Biochemist: A methionine on a target loop, with two binder helices resting against it, marks this site. The target is a gamma-glutamylcyclotransferase AIG2-like domain-containing protein from Cyanobacteriota: MTPPDILYLFVYGTLKTGYDPHTKLCQPWLHSHQPALAQGRLYHLPMGYPAMTLEEGWVHGELLIFRNPPDTLLERLDNFEGYYPQLPPDRSAYQRQRIPVYDLDRTPLTTAWGYIMSVAMVQQVRGEWLPEGVWNRQTDLRA

The starting design is a 75-residue minibinder: MTQDRKAMLALILLLNEAPEDKQDIIFEAYRLAQELAKKYPGEISIFDALRYYINEAKGEFSFDVEEIFEEVAPR

Computed backbone of the complex, before any changes:
Amino acid sequence: MTPPDILYLFVYGTLKTGYDPHTKLCQPWLHSHQPALAQGRLYHLPMGYPAMTLEEGWVHGELLIFRNPPDTLLERLDNFEGYYPQLPPDRSAYQRQRIPVYDLDRTPLTTAWGYIMSVAMVQQVRGEWLPEGVWNRQTDLRA
Amino acid sequence: MTQDRKAMLALILLLNEAPEDKQDIIFEAYRLAQELAKKYPGEISIFDALRYYINEAKGEFSFDVEEIFEEVAPR
């Protein structure tokens, strides 16, 4: 028997459950989800949404699990996030990378895709560091 | 690409081209663009509003601002 094709996605912003982009882009093919952590720092951007860097720290989000997703799932997510793998990195808002993901006890769960912004780009757009590593609609309203 | 992501990319590219002492003009244009897009939801995108305000300030820059917007959203 062929094993299922499983896709793991770590989300920390508007692709989390409870937000419209999640409902439109993730929910139709989502198998399950759970709270999760990744190593990095989280920033609130003046544009009204967050960005994660691979700096030292902890980011709170969700692990989304897709079983046998359509072949176009990542392409749709890339388009939403503004990642263009055919172009130089400075032509994308985020880069999609494989990152280690942990449960809330900081025990490793899996490697998942995540959308990452460089430290240089976060600084350039004057991102505000979120020391607790949590973003939600209340964070957006602070702006 | 969504209009918000186009505006973010345009902002990044403008900041790359502009000298440090001109970057506040770009951030102010972005702030005004956010206000305009909020005032006319569904009619004016933040990308188009940013394009408008940056072009209003084009005399402050030594580079062609429209080339950046065309690069972000080619026809």

Structural biologist: The structures and outcomes we discuss are computed predictions, plausible but unverified by measurement.

Biochemist: The binder's F27, on helix 2, lies against target V125 and R126. With the replacement F27->E, would you predict a stronger or weaker binder?

Structural biologist: Weaker, with no reliable placement on the target. Glutamate probably cannot replace the ring's nonpolar packing, even beside an arginine. The starting design remains the running best.

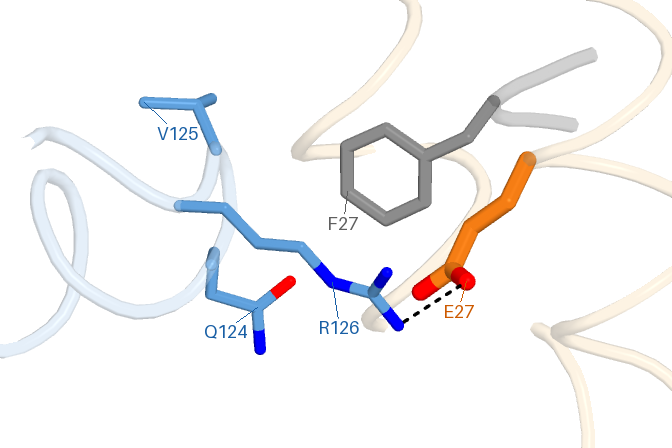
F27->E near target V125 and R126, with the old side chain gray, the new one orange and target residues blue. The close-ups each come from a single predicted structure, whose polar contacts are dashed; the text goes by what most predictions agree on, which may be fewer bonds.

Biochemist: Binder N16 hydrogen-bonds to target Q124, while binder P41 has no lasting contact. Would N16->Q with P41->K leave binding unaffected?

Structural biologist: No, predicted binding rises, and both carry forward. Q16 meets target D90 and hydrogen-bonds to its backbone, while K41 stays unengaged. Glutamine's reach may help, though this trial doesn't separate the two.

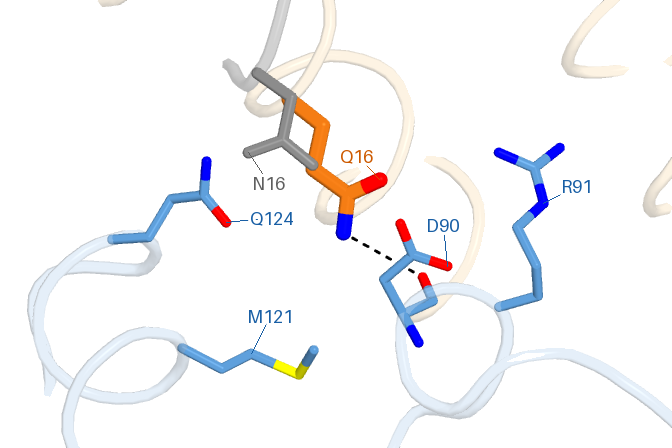
N16->Q with target D90, R91 and Q124.

Biochemist: Binder I12, on helix 1, touches target A93 and M121, and F27 still meets V125 and R126. Does I12->F with F27->V make the binder stick better?

Structural biologist: No, predicted binding is far worse, with no dependable arrangement. A ring may crowd position 12, or valine may leave a gap at 27.

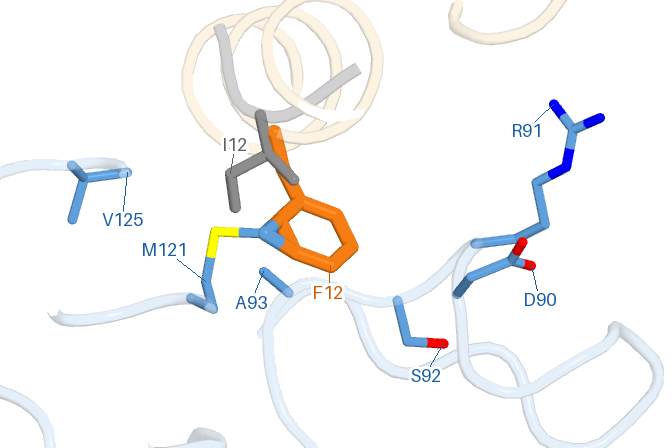
I12->F with target A93, M121 and V125.

Biochemist: Binder Q34 hydrogen-bonds to the backbone of target P46, and binder E20 has no regular partner. Stronger or weaker with E20->P and Q34->K?

Structural biologist: Weaker, as modelled. K34 keeps that bond, so the local contacts don't explain it. Contacts along helix 1 shift, and proline might disturb helix 2.

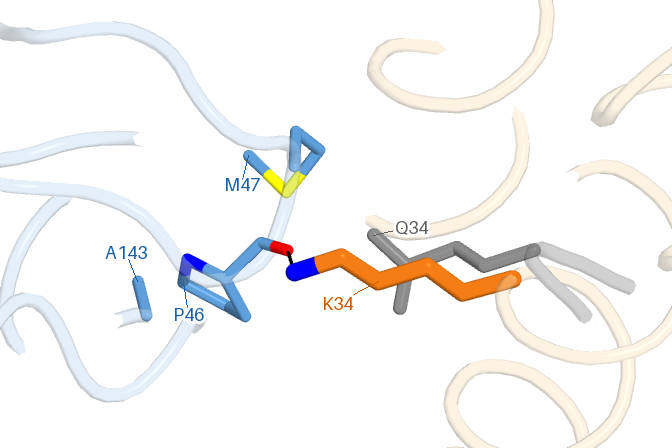
Q34->K with target P46 and M47.

Biochemist: Binder M8 sits against target M47, Y49 and Y94. Is binding indifferent to M8->Q?

Structural biologist: No, it is predicted to rise, giving a new running best. Of those contacts, Q8 keeps only M47, so extra packing isn't the explanation. Perhaps the spot suits a polar tip on a similarly long chain.

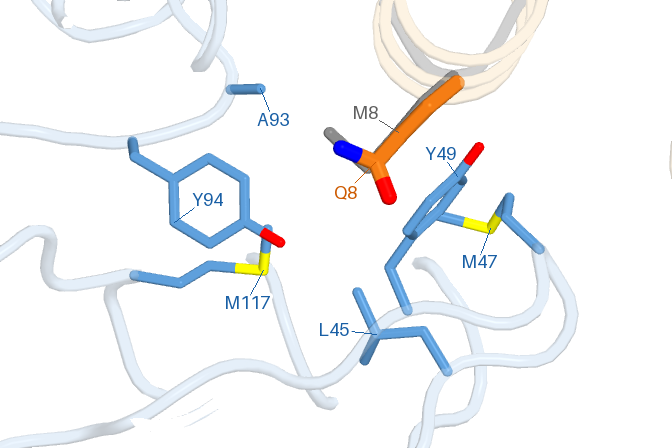
M8->Q with target M47, Y49 and Y94.

Biochemist: Binder M1, in the opening loop, grazes target N79, F80, G82 and Y84. Does M1->L improve the hold?

Structural biologist: No, computed binding is far worse. L1 settles against target Y84, while binder D4 loses target Y49 and binder L9 loses target S92. Those losses may outweigh new hydrogen bonds from binder R5 and Q8.

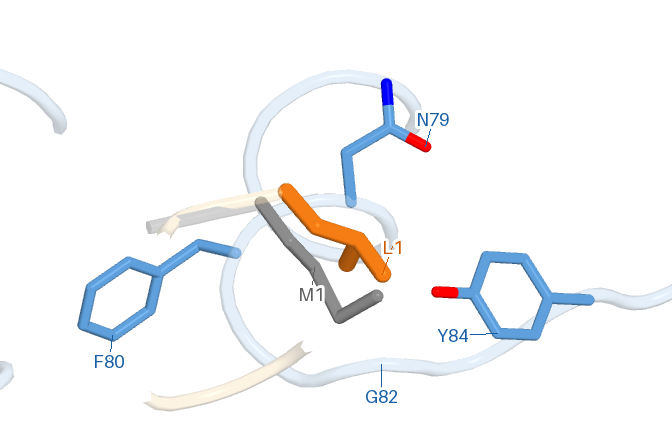
M1->L with target F80 and Y84.

Biochemist: Suppose that same M1->L comes with L11->M, where the binder's leucine touches target M47. Stronger or weaker?

Structural biologist: Stronger in the prediction, and both are kept. M11 still meets target M47, and L1 only brushes the residues M1 did. Since M1->L alone fares badly, L11->M appears to make the difference, perhaps because a flexible methionine fits better against M47.

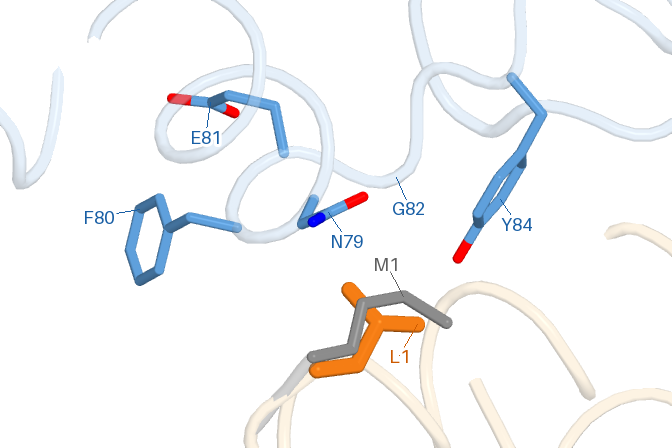
M1->L with target N79, F80, G82 and Y84.

Biochemist: Binder T2 skims target Y49, and binder Q8 now contacts target M47 and Y49. Would T2->F with Q8->W leave binding unchanged?

Structural biologist: No, predicted binding drops sharply. W8 adds target A93, M117, M121 and V125, but F2 finds no stable partner and the binder shifts. The bulky indole may push helix 1 out of position despite touching more residues.

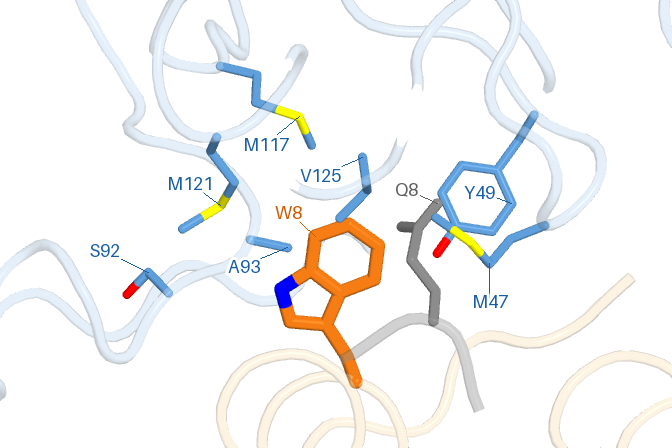
Q8->W with target M47, Y49, M117 and M121.

Biochemist: Binder R51, on helix 3, has no sustained target contact. Does R51->Y make the design stick better?

Structural biologist: No, modelled binding worsens. Y51 is also away from the interface. Binder R75 loses target Y84 and binder Q16 gains a hydrogen bond to target R91, but the cause is unclear and presumably indirect.

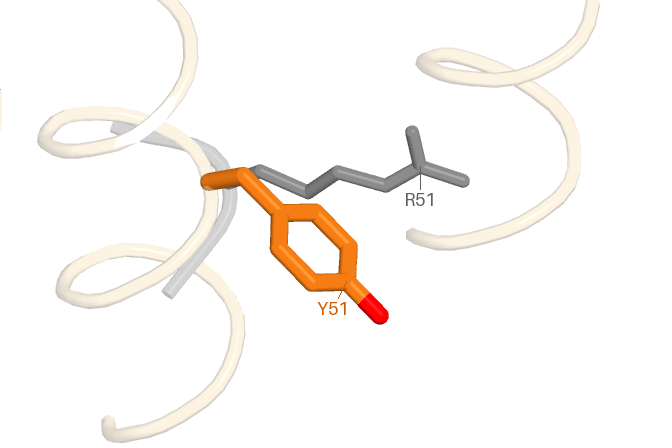
R51->Y, with no target residue near enough to draw.

Biochemist: Binder Q8 touches target M47 and Y49, and binder I12 touches target A93 and M121. Would Q8->V with I12->V be stronger or weaker?

Structural biologist: Much weaker, by prediction. V8 retains only M47, and V12 only M121. Valine seems too short to span these surfaces, though either replacement could dominate.

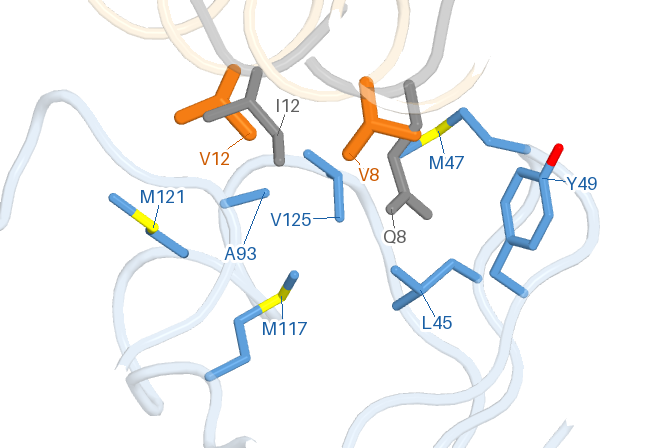
Q8->V and I12->V with target M47, Y49, A93 and M121.

Biochemist: Binder D4 rests on target Y49, and binder Q34 now just grazes target P46. Is binding unaffected by D4->P with Q34->I?

Structural biologist: No, it is expected to rise, and both join the running best. P4 and I34 keep those contacts, and binder T2 gains target F80. Proline may steady the start of helix 1 while offering Y49 a nonpolar ring, but the credit could belong to either.

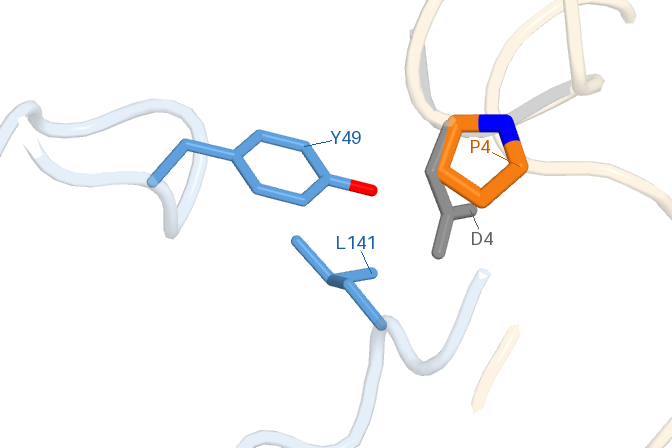
D4->P with target Y49 and L141.

Biochemist: Binder L15 leans on target Q124 and V125, while binder I46, on helix 3, has no persistent contact. Does L15->M with I46->F help?

Structural biologist: No, predicted binding is far worse, and the binder's position becomes uncertain. Methionine may fit that patch less well, or phenylalanine may disrupt the binder's own fold.

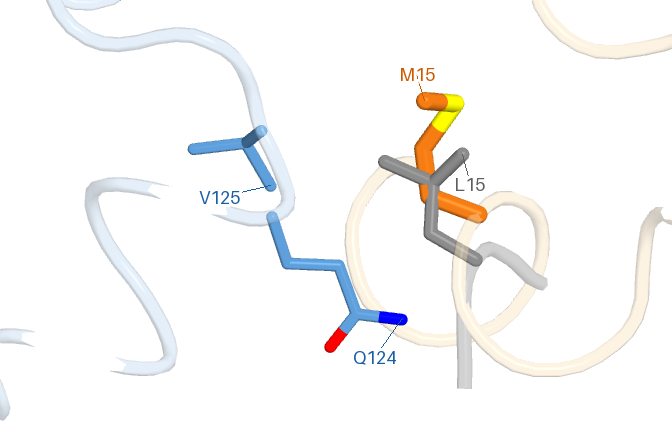
L15->M with target Q124 and V125.

Biochemist: Binder L1 now lies against target F80. Stronger or weaker with L1->V?

Structural biologist: Far weaker, as computed. V1 touches target N79 instead, and binder R5 loses its hydrogen bond to target T14. The shorter branch probably misses F80 and unsettles its neighbours.

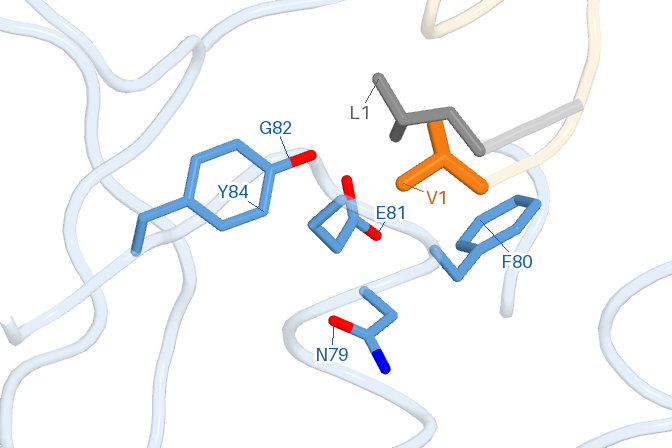
L1->V with target N79 and F80.

Biochemist: Take L1->M at that F80 contact, plus Q23->K, where the binder's glutamine brushes target R126. Would binding be unaffected?

Structural biologist: Yes, essentially, in the prediction, so the running best stands. M1 lightly touches target F80 and its neighbours, and K23 skims target Q124 and R126. Methionine may preserve the reach that valine lacks.

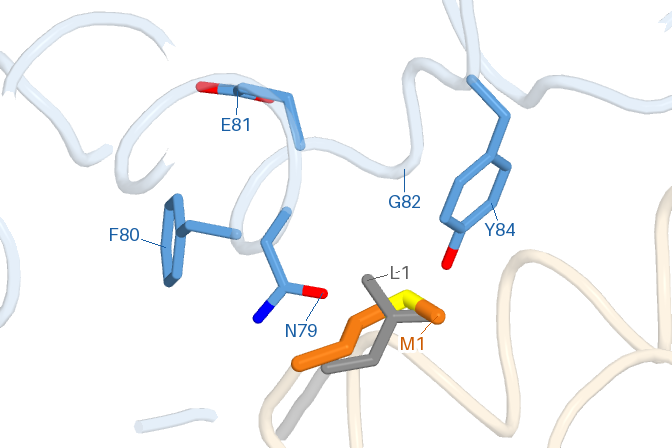
L1->M with target N79, F80, G82 and Y84.

Biochemist: Binder L15 meets target Q124 and V125. The binder's terminal R75 touches target Y84 and hydrogen-bonds to the backbone of target R91. Does L15->K with R75->M tighten binding?

Structural biologist: No, it is predicted to be far worse, with no trustworthy pose. Lysine puts charge beside a valine, and methionine lacks arginine's hydrogen-bonding groups. Either could be costly.

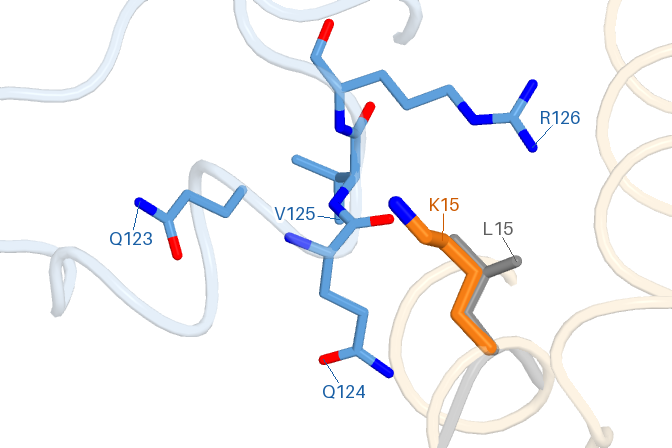
L15->K overlaid on the earlier design's pose, with target Q124, V125 and R126.

Biochemist: Binder R5 forms a salt bridge with target E81, hydrogen-bonds to T14 and lies against Y49 and F80. Binder F27 covers target P46, V125 and R126. Stronger or weaker with R5->W and F27->D?

Structural biologist: Far weaker in the model, which finds no convincing complex. The pair likely sacrifices both a charged anchor and a nonpolar one.

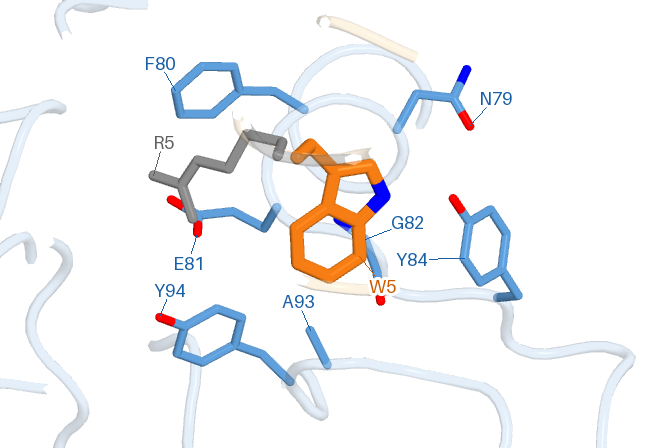
R5->W overlaid on the earlier design's pose, with target F80 and E81.

Biochemist: Binder I12 now nestles among target M47, A93 and M121. Would I12->W, with F27->L at the patch just described, leave binding as it is?

Structural biologist: No, predicted binding falls steeply, and no placement is secure. Tryptophan may be too large, and leucine may not replace the flat ring.

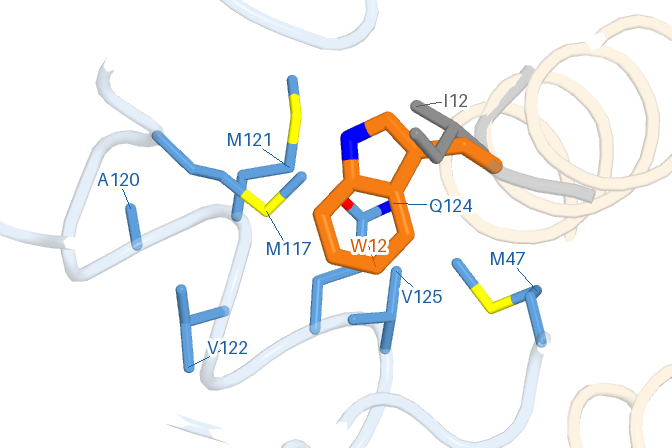
I12->W overlaid on the earlier design's pose, with target M47, M121 and V125.

Biochemist: Binder Q8 contacts target M47 and Y49, and binder L9 contacts target Y84 and S92. Does Q8->N with L9->V improve the grip?

Structural biologist: No, modelled binding is much worse, leaving the contacts uncertain. Each side chain keeps its character but loses a carbon, which suggests that reach matters at one or both.

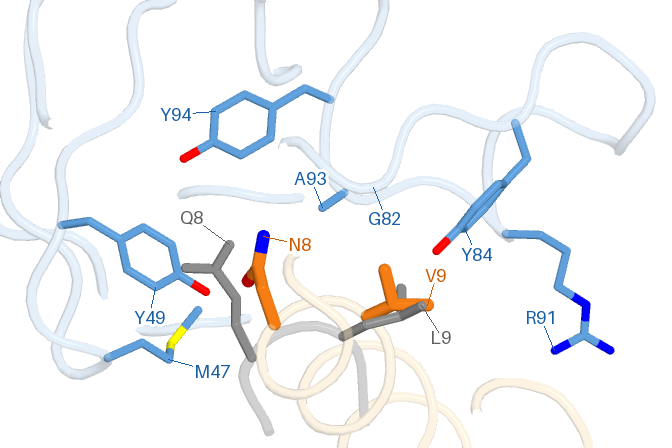
Q8->N and L9->V with target M47, Y49 and Y84.

Biochemist: Binder L13 lies along target R91, and binder I46 has no lasting partner. Stronger or weaker with L13->H and I46->F?

Structural biologist: Far weaker, by prediction, with no settled pose. Histidine may suit the arginine's aliphatic stem poorly. However, both trials containing I46->F fare badly, so that replacement could be responsible.

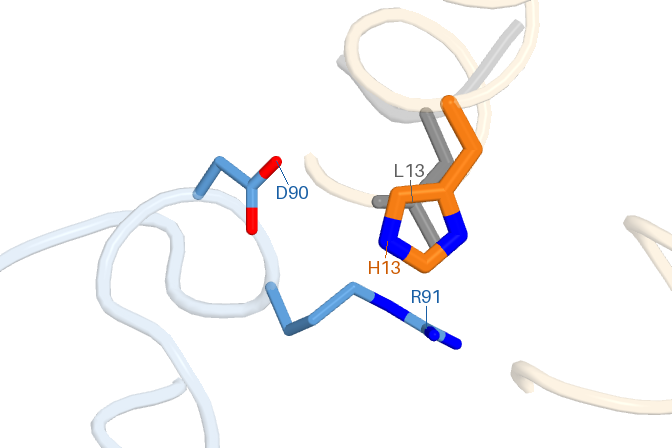
L13->H with target D90 and R91.

Biochemist: Which design comes out best overall?

Structural biologist: The one carrying M1->L, D4->P, M8->Q, L11->M, N16->Q, Q34->I and P41->K. It is predicted to bind far better than the start, with a confidently modelled interface: LTQPRKAQLAMILLLQEAPEDKQDIIFEAYRLAIELAKKYKGEISIFDALRYYINEAKGEFSFDVEEIFEEVAPR

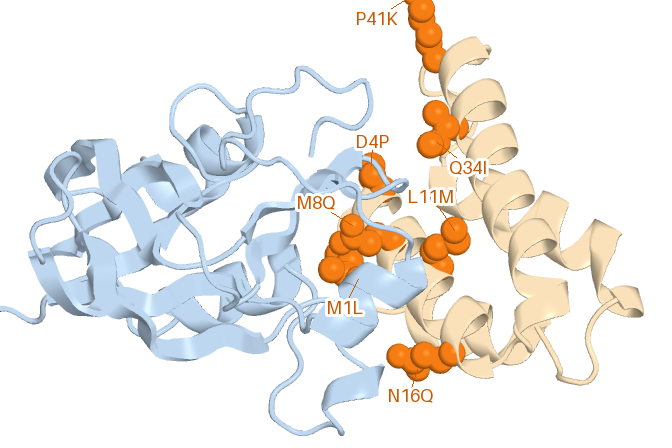
The final complex, with the target pale blue, the binder pale orange and side chains that differ from the start as orange spheres.

Biochemist: What does this target want from a binder?

Structural biologist: The predictions favor an interface carried by helix 1 and supported by helix 2. Binder Q8, M11, I12 and Y30 surround target M47, combining one long polar side chain with largely nonpolar ones. Binder leucines at 1, 9, 13 and 15 cover target F80, Y84, R91 and V125 respectively, while binder P4 meets target Y49 and the ring of binder F27 spans target P46, V125 and R126.

Around that packing, binder R5, D24 and E71 form salt bridges with target E81, R126 and R91, and binder Q16 and R75 hydrogen-bond to the target's backbone.

The predictions argue against valine at binder position 1, acid at 27 and tyrosine at 51. With less certainty, because the replacements come in pairs, they also disfavor large rings at 8 or 12, shorter side chains at 8, 9 or 12, charge at 15 and extra bulk at 46.